Mutating a nanobody against a Deinococcus N-acetyltransferase domain

The target was an N-acetyltransferase domain-containing protein from Deinococcus, possibly just one domain of the full chain. The site in question comprised strand residues near the N terminus, a loop rich in arginine, and the helical surface following that loop.

Target sequence: MYVGFLASTQGGEVVAGAGLLVLEWGPSRGDPQPYRARVVNIWTHPDWRRQGLAREGVLACLDAARQRGVTRLSLGTTAAAQGLYASLGFRGSATEMTLVL

The binder was a 120-residue nanobody, initially with no reliable placement on the target.

Starting nanobody: QVQLQESGGGLVQAGGSLRLSCAASGSTSGIRRMGWYRQAPGKQRELVAAINSEGDTDYANSVKGRFTISRDNAANTVYLQMNSLKPEDTAVYYCNVLVRVRRFEFTIYWGQGTQVTVSS

Predicted structure:
Amino acid sequence: MYVGFLASTQGGEVVAGAGLLVLEWGPSRGDPQPYRARVVNIWTHPDWRRQGLAREGVLACLDAARQRGVTRLSLGTTAAAQGLYASLGFRGSATEMTLVL
Amino acid sequence: QVQLQESGGGLVQAGGSLRLSCAASGSTSGIRRMGWYRQAPGKQRELVAAINSEGDTDYANSVKGRFTISRDNAANTVYLQMNSLKPEDTAVYYCNVLVRVRRFEFTIYWGQGTQVTVSS
């Protein structure tokens, strides 16, 4: 399931977005509820940066996750965005592995 | 809808001070961030200062230490105290608000602008 968030100017130009992907993960050790979420598609038009749009998009994603009873979220980050996500309570992990096929 | 009313601009000598105000009215319960942008002739509009609903502030490097943003939450009003003004601060200053208008939707509102002119 995907939930999208958009920010627009009064003229209707879309200048920022955020997304929440809700996944059926299944029950896991220490967490019997079967859902997890991933914050995705955080973007801000370059001319509109430093207006807090990314922060508000992530907060909206967190709120949507909480309303669905989701207790665990993840995201991928750039070096530039790590400070924002850390300020919102995200912590890094050394245990994620990826494979490009 | 949100309406914005700016005040406090004008002509001032270099080294002087001005205080800008921007009052928000209408559907203000969704306001997430209020701030100030400026645009000098022939230049792009740039951030000056902003404050979010949690009180976190953001300043352009060129104004740090000289300008202070503050907010009156009860009146939905943002203030910009501008001290030690320089001729390069001359611009039209625009009030800006970010509002959550729906569960999944944000809108950005702009004021009409107020002229600040700093003479040497």

Every structure and binding effect described here was computed, not measured. Residues are numbered sequentially along each chain, not by an antibody scheme. A script chose the mutations, all in the nanobody, and each mutant was built on and compared with the current lead.

1. Arg33Gln removed a positive charge from CDR1, where the arginine had no assignable contacts. Predicted binding was diminished by it. The mutant had no reliable placement either, so the structures offered no explanation.

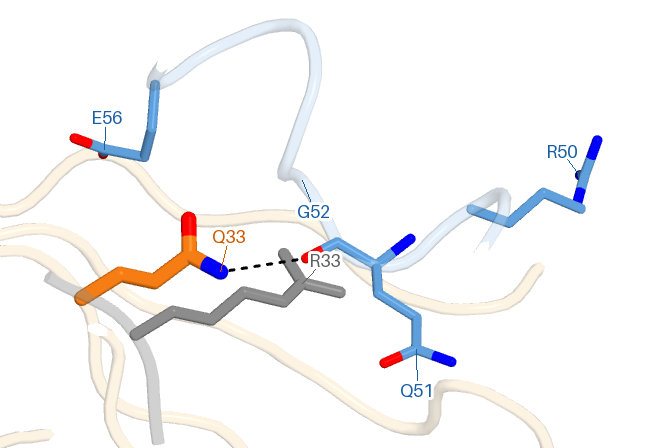
Arg33Gln near target Arg50, Gln51, Gly52 and Glu56, with the old side chain gray, the new one orange and target residues blue. These views use one predicted model apiece and draw its polar contacts as dashes; a bond that most other predictions lack is treated as absent in the text.

2. Arg33Phe put an aromatic ring in place of the same arginine. Under this mutation, computed affinity went down. The docking remained uncertain, and the starting sequence stayed in the lead.

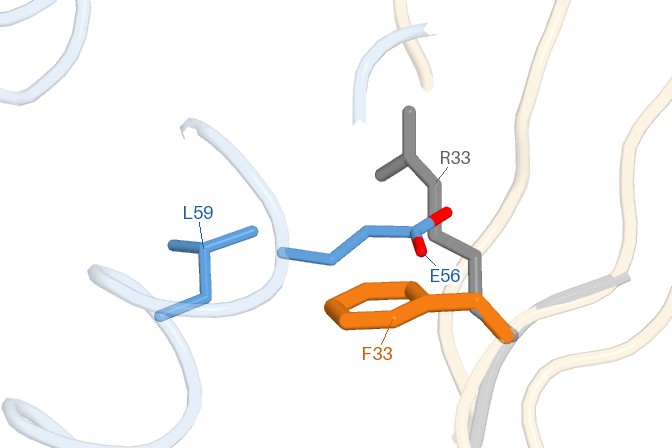
Arg33Phe near target Glu56 and Leu59, with the old binder superposed on the new pose.

3. Asp58Thr replaced a CDR2 carboxylate, also without a known partner, with a small neutral side chain. The substitution hurt predicted binding. With neither complex well defined, I could not tie that to a contact.

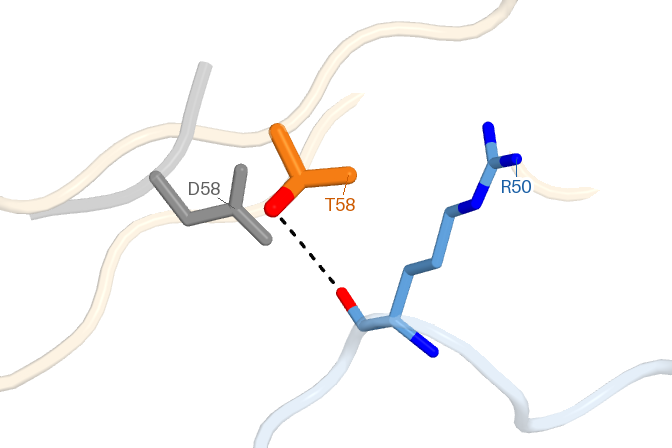
Asp58Thr near target Arg50.

4. Leu98Gly deleted a hydrophobic side chain, its contacts still unknown, at the base of CDR3. Compared with the current lead, the mutant was predicted to have reduced affinity. No dependable pose emerged. Glycine may have loosened the loop, but that was only a guess.

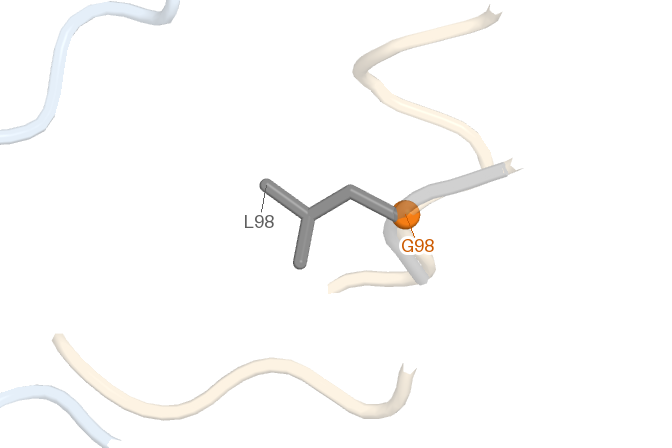
Leu98Gly, with the old binder superposed on the new pose and no target residue close enough to draw.

5. Ile108Leu moved the branch point of a CDR3 side chain that had no established partners. Modelled binding was enhanced by it, and the mutant became the current lead. There was now a credible complex, with Leu108 against target Trp48 and Gln51. Leucine branches farther from the backbone than isoleucine, which probably suited the space beside the tryptophan.

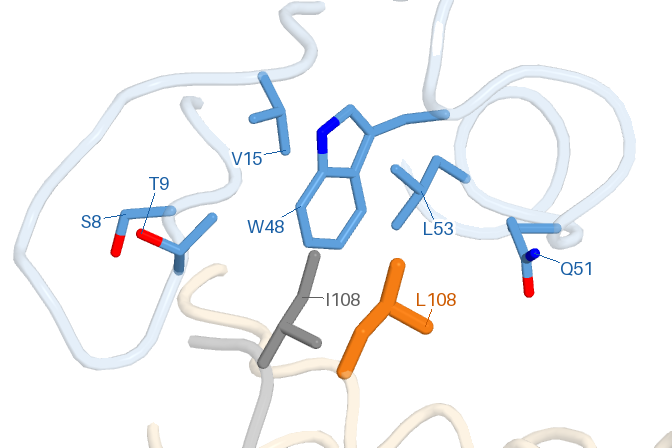
Ile108Leu among target Ser8, Thr9, Val15, Trp48, Gln51 and Leu53.

6. Ala50Pro altered a CDR2 residue that made no consistent contact with the target. Computed affinity went up sharply, and this mutant took the lead. The nanobody shifted, and Pro50 rested on target Gln51. Binder Leu47 also reached target Gln51, while binder Asn96 and Phe104 met target Trp48 and Val3, respectively. Target Arg50 lost its salt bridge to binder Asp58 and its backbone hydrogen bonds to binder Arg33 and Tyr37. The rigid, nonpolar ring presumably favored an orientation whose packing outweighed those losses.

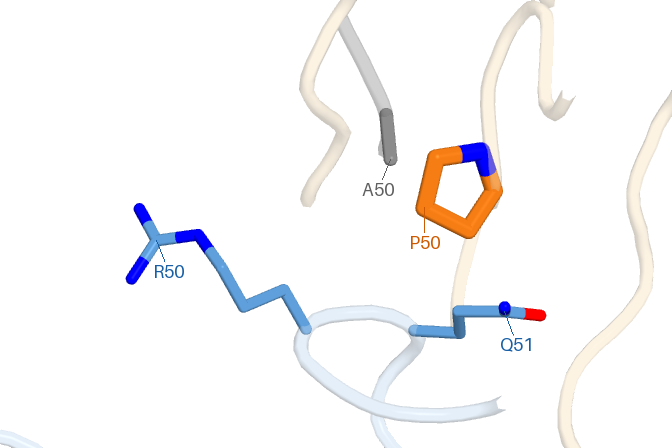
Ala50Pro beside target Arg50 and Gln51.

7. Leu98Trp enlarged a side chain that now lay against target Leu53 and Glu56. The change hurt predicted binding. The indole touched target Ala7 and hydrogen-bonded to target Glu56, but left Leu53 as the pose moved. Binder Arg33 traded its bond to the target Gln51 backbone for a salt bridge with target Asp63, and binder Tyr37 engaged target Glu56 while binder Arg32 lost it. Together with the glycine result, this suggested that the position suited a medium-sized hydrophobe.

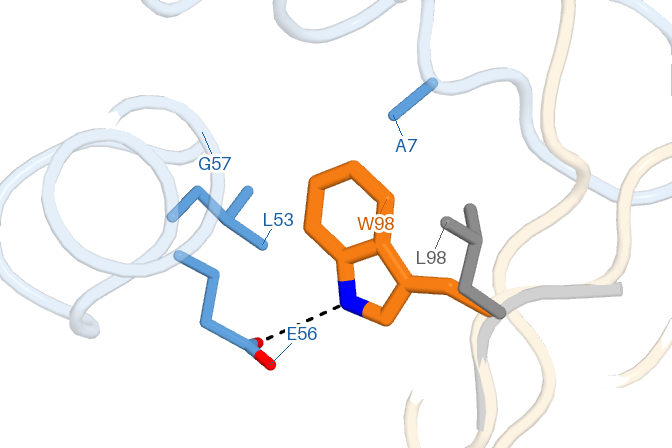
Leu98Trp among target Ala7, Leu53, Glu56 and Gly57, with the old binder superposed on the new pose.

8. Leu108Ile restored the original residue where leucine contacted target Trp48 and Leu53 and made a main-chain hydrogen bond with target Ser8. Relative to the current lead, it was predicted to reduce affinity. Isoleucine kept the hydrogen bond and Trp48 but no longer reached Leu53, and binder Asn96 came off target Trp48. Leucine had now been preferred in both backgrounds, most likely for its shape.

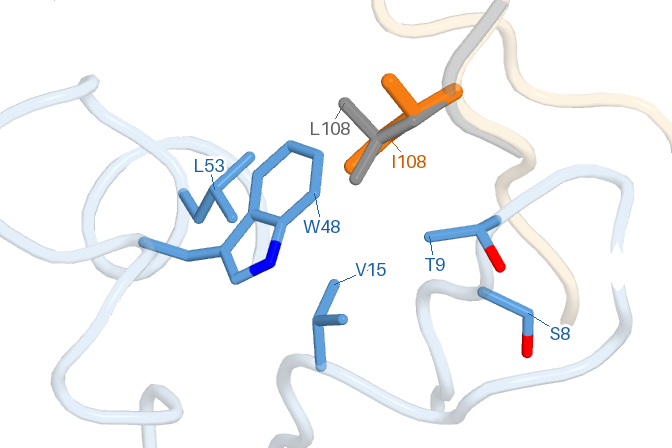
Leu108Ile among target Ser8, Thr9, Val15, Trp48 and Leu53.

9. Tyr109Gly removed a CDR3 ring that leaned on target Gln10. Predicted binding was greatly diminished, and the complex was no longer well defined. Both the lost packing and a more flexible backbone next to Leu108 could have contributed.

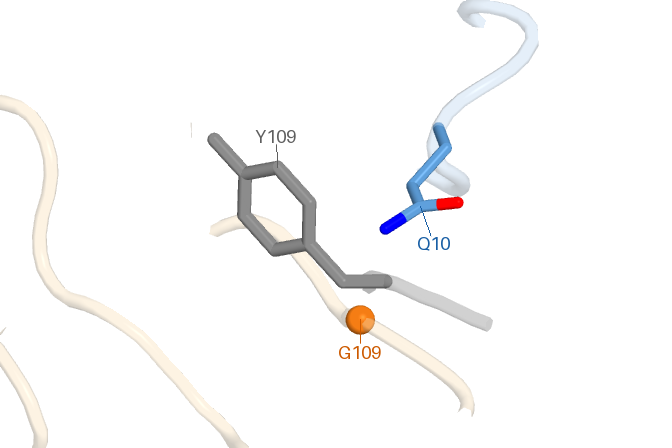
Tyr109Gly beside target Gln10.

10. Arg32Ala/Arg33Lys/Asn52His changed CDR1 and CDR2 together. Arg32 had formed a salt bridge with target Glu56, Arg33 had hydrogen-bonded to the target Gln51 backbone, and Asn52 had grazed target Arg55 and Glu56. Under these mutations, computed affinity went down steeply. Ala32 scarcely reached Glu56. Lys33 kept the backbone bond and added packing, while His52 lay on target Arg55 and hydrogen-bonded to Glu56. However, binder Leu47 and Pro50 left target Gln51, and binder Asn96 left target Trp48. The new contacts apparently did not make up for the lost salt bridge and packing, though no single mutation could be blamed.

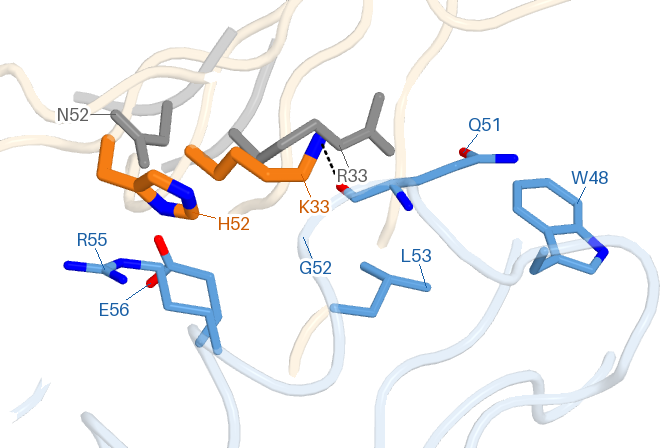
Arg33Lys and Asn52His among target Trp48, Gln51, Gly52, Arg55 and Glu56.

11. Asn52Phe/Phe106Arg/Thr107Ile combined another substitution of the lightly engaged Asn52 with changes in CDR3. Phe106 had covered target Phe5, Ala7 and Ala60, its backbone pairing with target Leu6 and Ser8, and Thr107 had touched target Gln10. The combination badly hurt predicted binding and left no trustworthy pose. A charge on that nonpolar patch was my main suspect, but Phe106Arg was not tested alone.

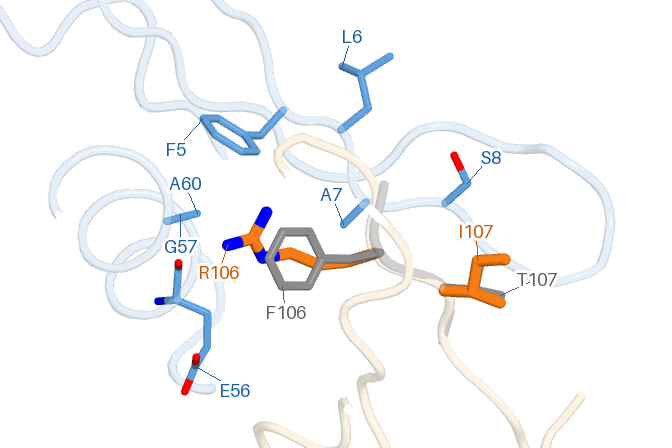
Phe106Arg and Thr107Ile modelled in the earlier pose, near target Phe5, Leu6, Ala7, Ser8 and Ala60.

12. Pro50Thr exchanged the ring resting on target Gln51 for a branched, polar side chain. Compared with the current lead, it was predicted to reduce affinity severely. The nanobody could no longer be placed with confidence. Like alanine, threonine lacks proline's backbone constraint, which may have mattered more than size.

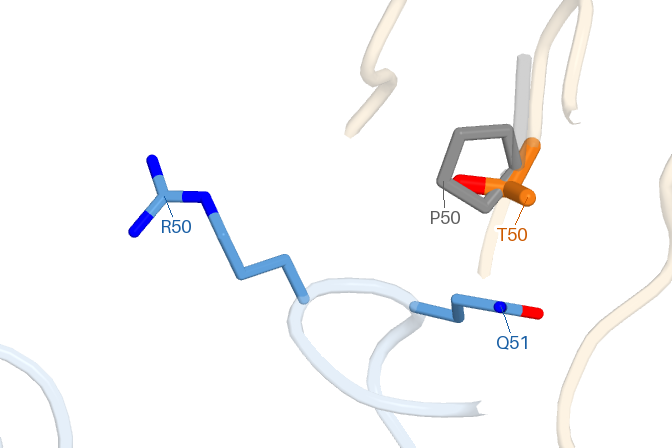
Pro50Thr modelled in the earlier pose, beside target Arg50 and Gln51.

13. Arg33Ile/Glu105Leu/Thr107Ile made each of these positions aliphatic. Arg33 had bonded to the target Gln51 backbone, Glu105 had only brushed target Leu6, and Thr107 had sat on target Gln10. Modelled binding was enhanced, and the triple mutant became the current lead. Ile33 lay over target Gly52 and Glu56, Leu105 met target Leu6, and Ile107 kept Gln10. Binder Arg45 reached target Trp48, binder Leu47 reached target Arg50, and binder Asp58 recovered its salt bridge to that arginine. Packing was lost between binder Asn96, Phe106 and Leu108 and target Trp48, Phe5 and Leu53, respectively. Better nonpolar fit was a plausible cause, but this mutant could not apportion the credit.

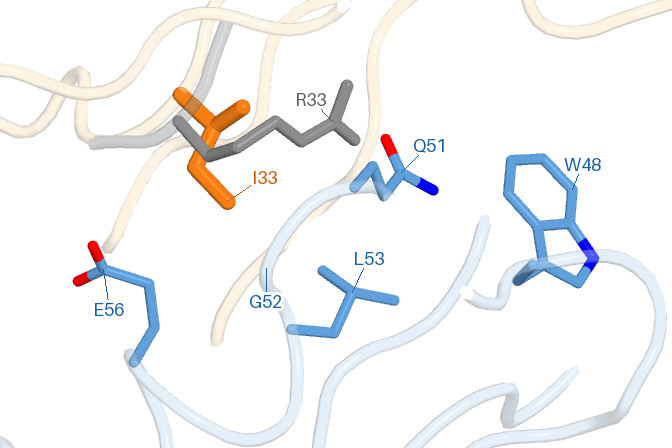
Arg33Ile among target Trp48, Gln51, Gly52, Leu53 and Glu56.

14. Ile33Phe/Pro50Lys/Ile107Ala changed the residues lying on target Gly52 and Glu56, on target Gln51, and on target Gln10, respectively. Computed affinity went down heavily, and no convincing complex remained. Losing proline had already been costly, and lysine would bring a positive charge near target Arg50. Crowding by Phe33 or the smaller Ala107 could also have played a part.

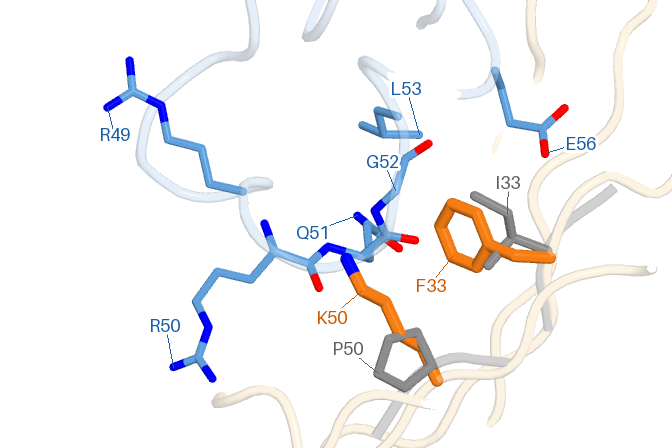
Ile33Phe and Pro50Lys modelled in the earlier pose, near target Arg49, Arg50, Gln51, Gly52 and Glu56.

15. Arg103Glu reversed the charge of a CDR3 residue that hydrogen-bonded to target Gln67 but sat close to the like charge of target Arg68. It neither helped nor hurt predicted binding appreciably, and the lead was unchanged. Glu103 only skimmed target Phe5 and Gln67, while binder Arg100 gained a salt bridge with target Asp63. The lost hydrogen bond may have been offset by that pairing and by relief of the repulsion.

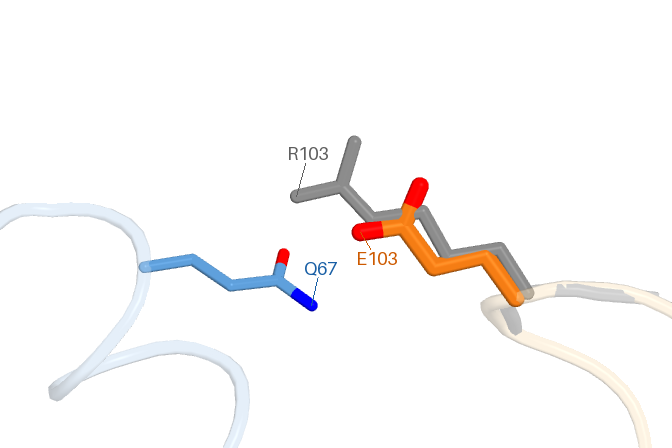
Arg103Glu beside target Gln67.

16. Arg32Lys/Asn96Val/Tyr109Leu replaced the arginine paired with target Glu56, an asparagine at the fringe of target Trp48 and Gln51, and the tyrosine on target Gln10. Against the current lead, the set was predicted to reduce affinity markedly. The pose became uncertain. Keeping a charge at 32 and a hydrophobe at 109 was not enough in this combination, though the cause could not be isolated.

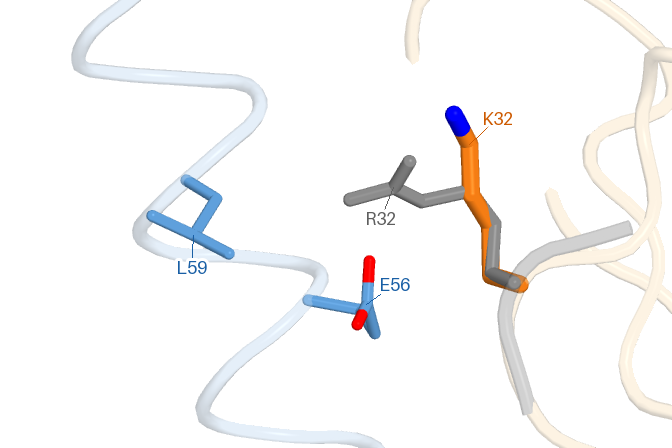
Arg32Lys modelled in the earlier pose, near target Glu56 and Leu59.

17. Arg32Thr/Pro50Thr/Tyr59Arg again changed the partners of target Glu56 and Gln51, along with a tyrosine that just reached target Arg50. Predicted binding was much diminished. Both threonines still touched their partners, but the salt bridge from position 32 was gone, and Arg59 remained marginal. Binder Tyr37 and Asn96 gained contacts with target Gln51, and binder Leu108 added a main-chain bond to target Gln10. These gains apparently could not compensate. Pro50Thr alone had been very damaging in the earlier lead, so the drop need not have come from Thr32.

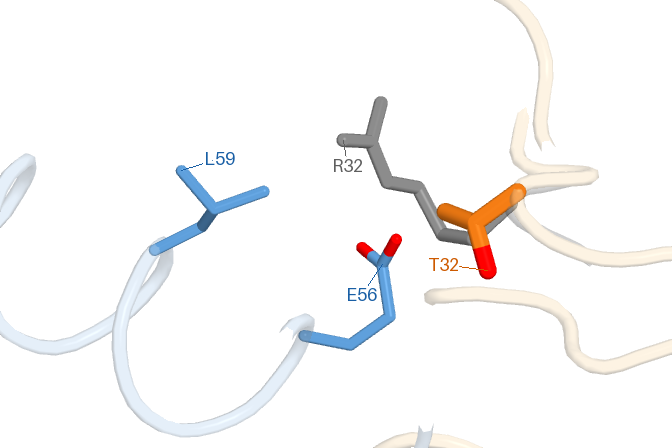
Arg32Thr near target Glu56 and Leu59.

18. Asp58Asn neutralized the carboxylate paired with target Arg50 while keeping nearly the same shape. Under this mutation, computed affinity went down sharply. Asn58 made only glancing contact with the arginine, binder Arg45 left target Trp48, and binder Arg103 moved away from target Arg68. The charge itself therefore seemed important in this lead, consistent with the earlier threonine result, although the Ala50Pro mutant had advanced without the salt bridge.

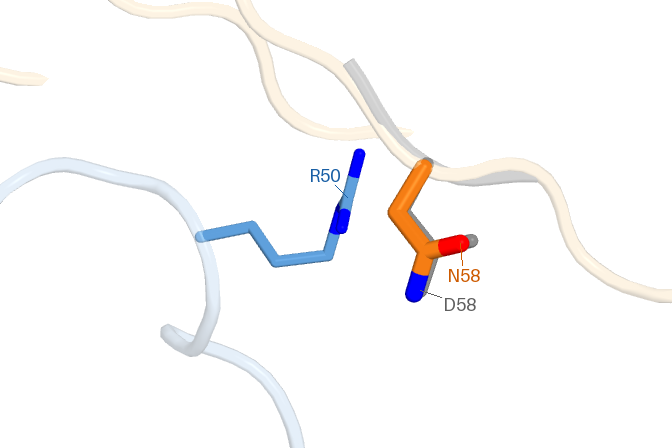
Asp58Asn beside target Arg50, with the old binder superposed on the new pose.

19. Ile33Arg put back the starting residue where isoleucine covered target Gly52 and Glu56. The reversion hurt predicted binding. Arginine hydrogen-bonded to both the backbone and side chain of target Gln51. Binder Tyr37 gained packing on that glutamine and binder Leu108 regained target Leu53, but binder Arg45 and Leu47 lost target Trp48 and Arg50. This isolated a contribution from Ile33. Since glutamine and phenylalanine had also fared poorly in the starting sequence, a compact aliphatic shape probably mattered more than hydrogen bonding or hydrophobicity alone.

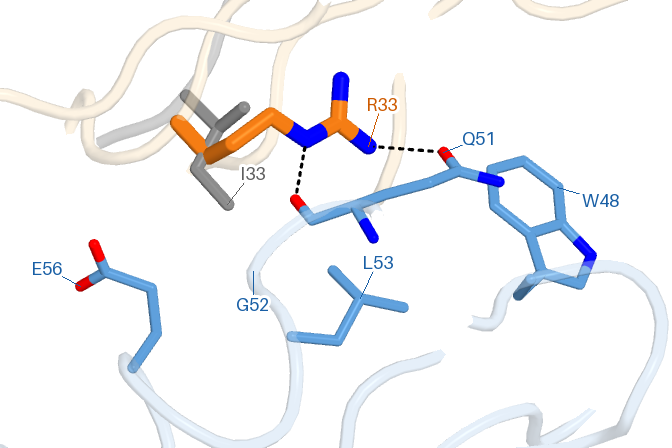
Ile33Arg among target Trp48, Gln51, Gly52, Leu53 and Glu56.

The best design was mutant 13, carrying Arg33Ile/Ala50Pro/Glu105Leu/Thr107Ile/Ile108Leu. It was predicted to bind far better than the starting nanobody, with a confidently modelled interface.

Final nanobody: QVQLQESGGGLVQAGGSLRLSCAASGSTSGIRIMGWYRQAPGKQRELVAPINSEGDTDYANSVKGRFTISRDNAANTVYLQMNSLKPEDTAVYYCNVLVRVRRFLFILYWGQGTQVTVSS

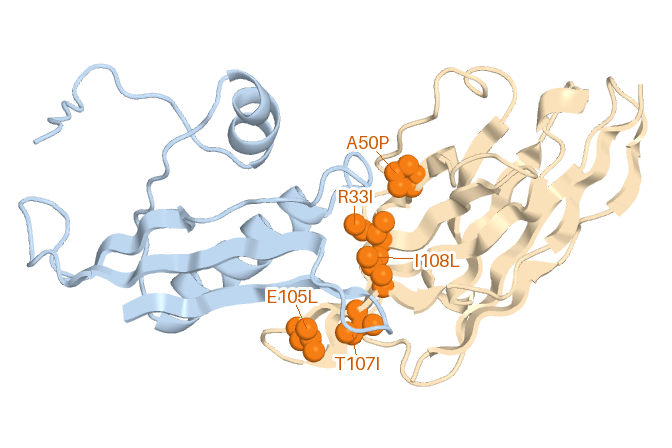
The final complex, with the target pale blue, the nanobody pale orange and the side chains that differ from the start as orange spheres.

Overall, the predictions favored a CDR3 running alongside the target's N-terminal strand, with the main chain of binder Phe104, Phe106 and Leu108 hydrogen-bonded to target Leu6 and Ser8. Its side chains were largely nonpolar: Phe104 on target Val3 and Phe5, Phe106 on target Ala7 and Ala60, and Leu105 and Ile107 on target Leu6 and Gln10, although none was tested singly. The evidence was firmer for leucine at 108 beside target Trp48, tyrosine at 109 on target Gln10, and leucine at 98 against target Leu53 and Glu56.

Around the target loop, the predictions favored proline at binder position 50 on Gln51 and isoleucine at 33 over Gly52. Framework residues completed this face, with Tyr37 and Leu47 on target Gln51, and Arg45 and Trp110 on target Trp48. Complementary charges flanked it. Binder Asp58 with target Arg50 was the best-supported pair; binder Arg32 with target Glu56 was only disturbed alongside other changes, and binder Glu54 with target Arg55 went untested. Position 103 tolerated either charge.

The predictions argued against glycine at 98 or 109, tryptophan at 98, isoleucine at 108, neutralizing Asp58 and replacing Pro50. They also gave little reason to trade snug packing for extra hydrogen bonds, since several mutants gained such bonds and were still expected to bind more weakly.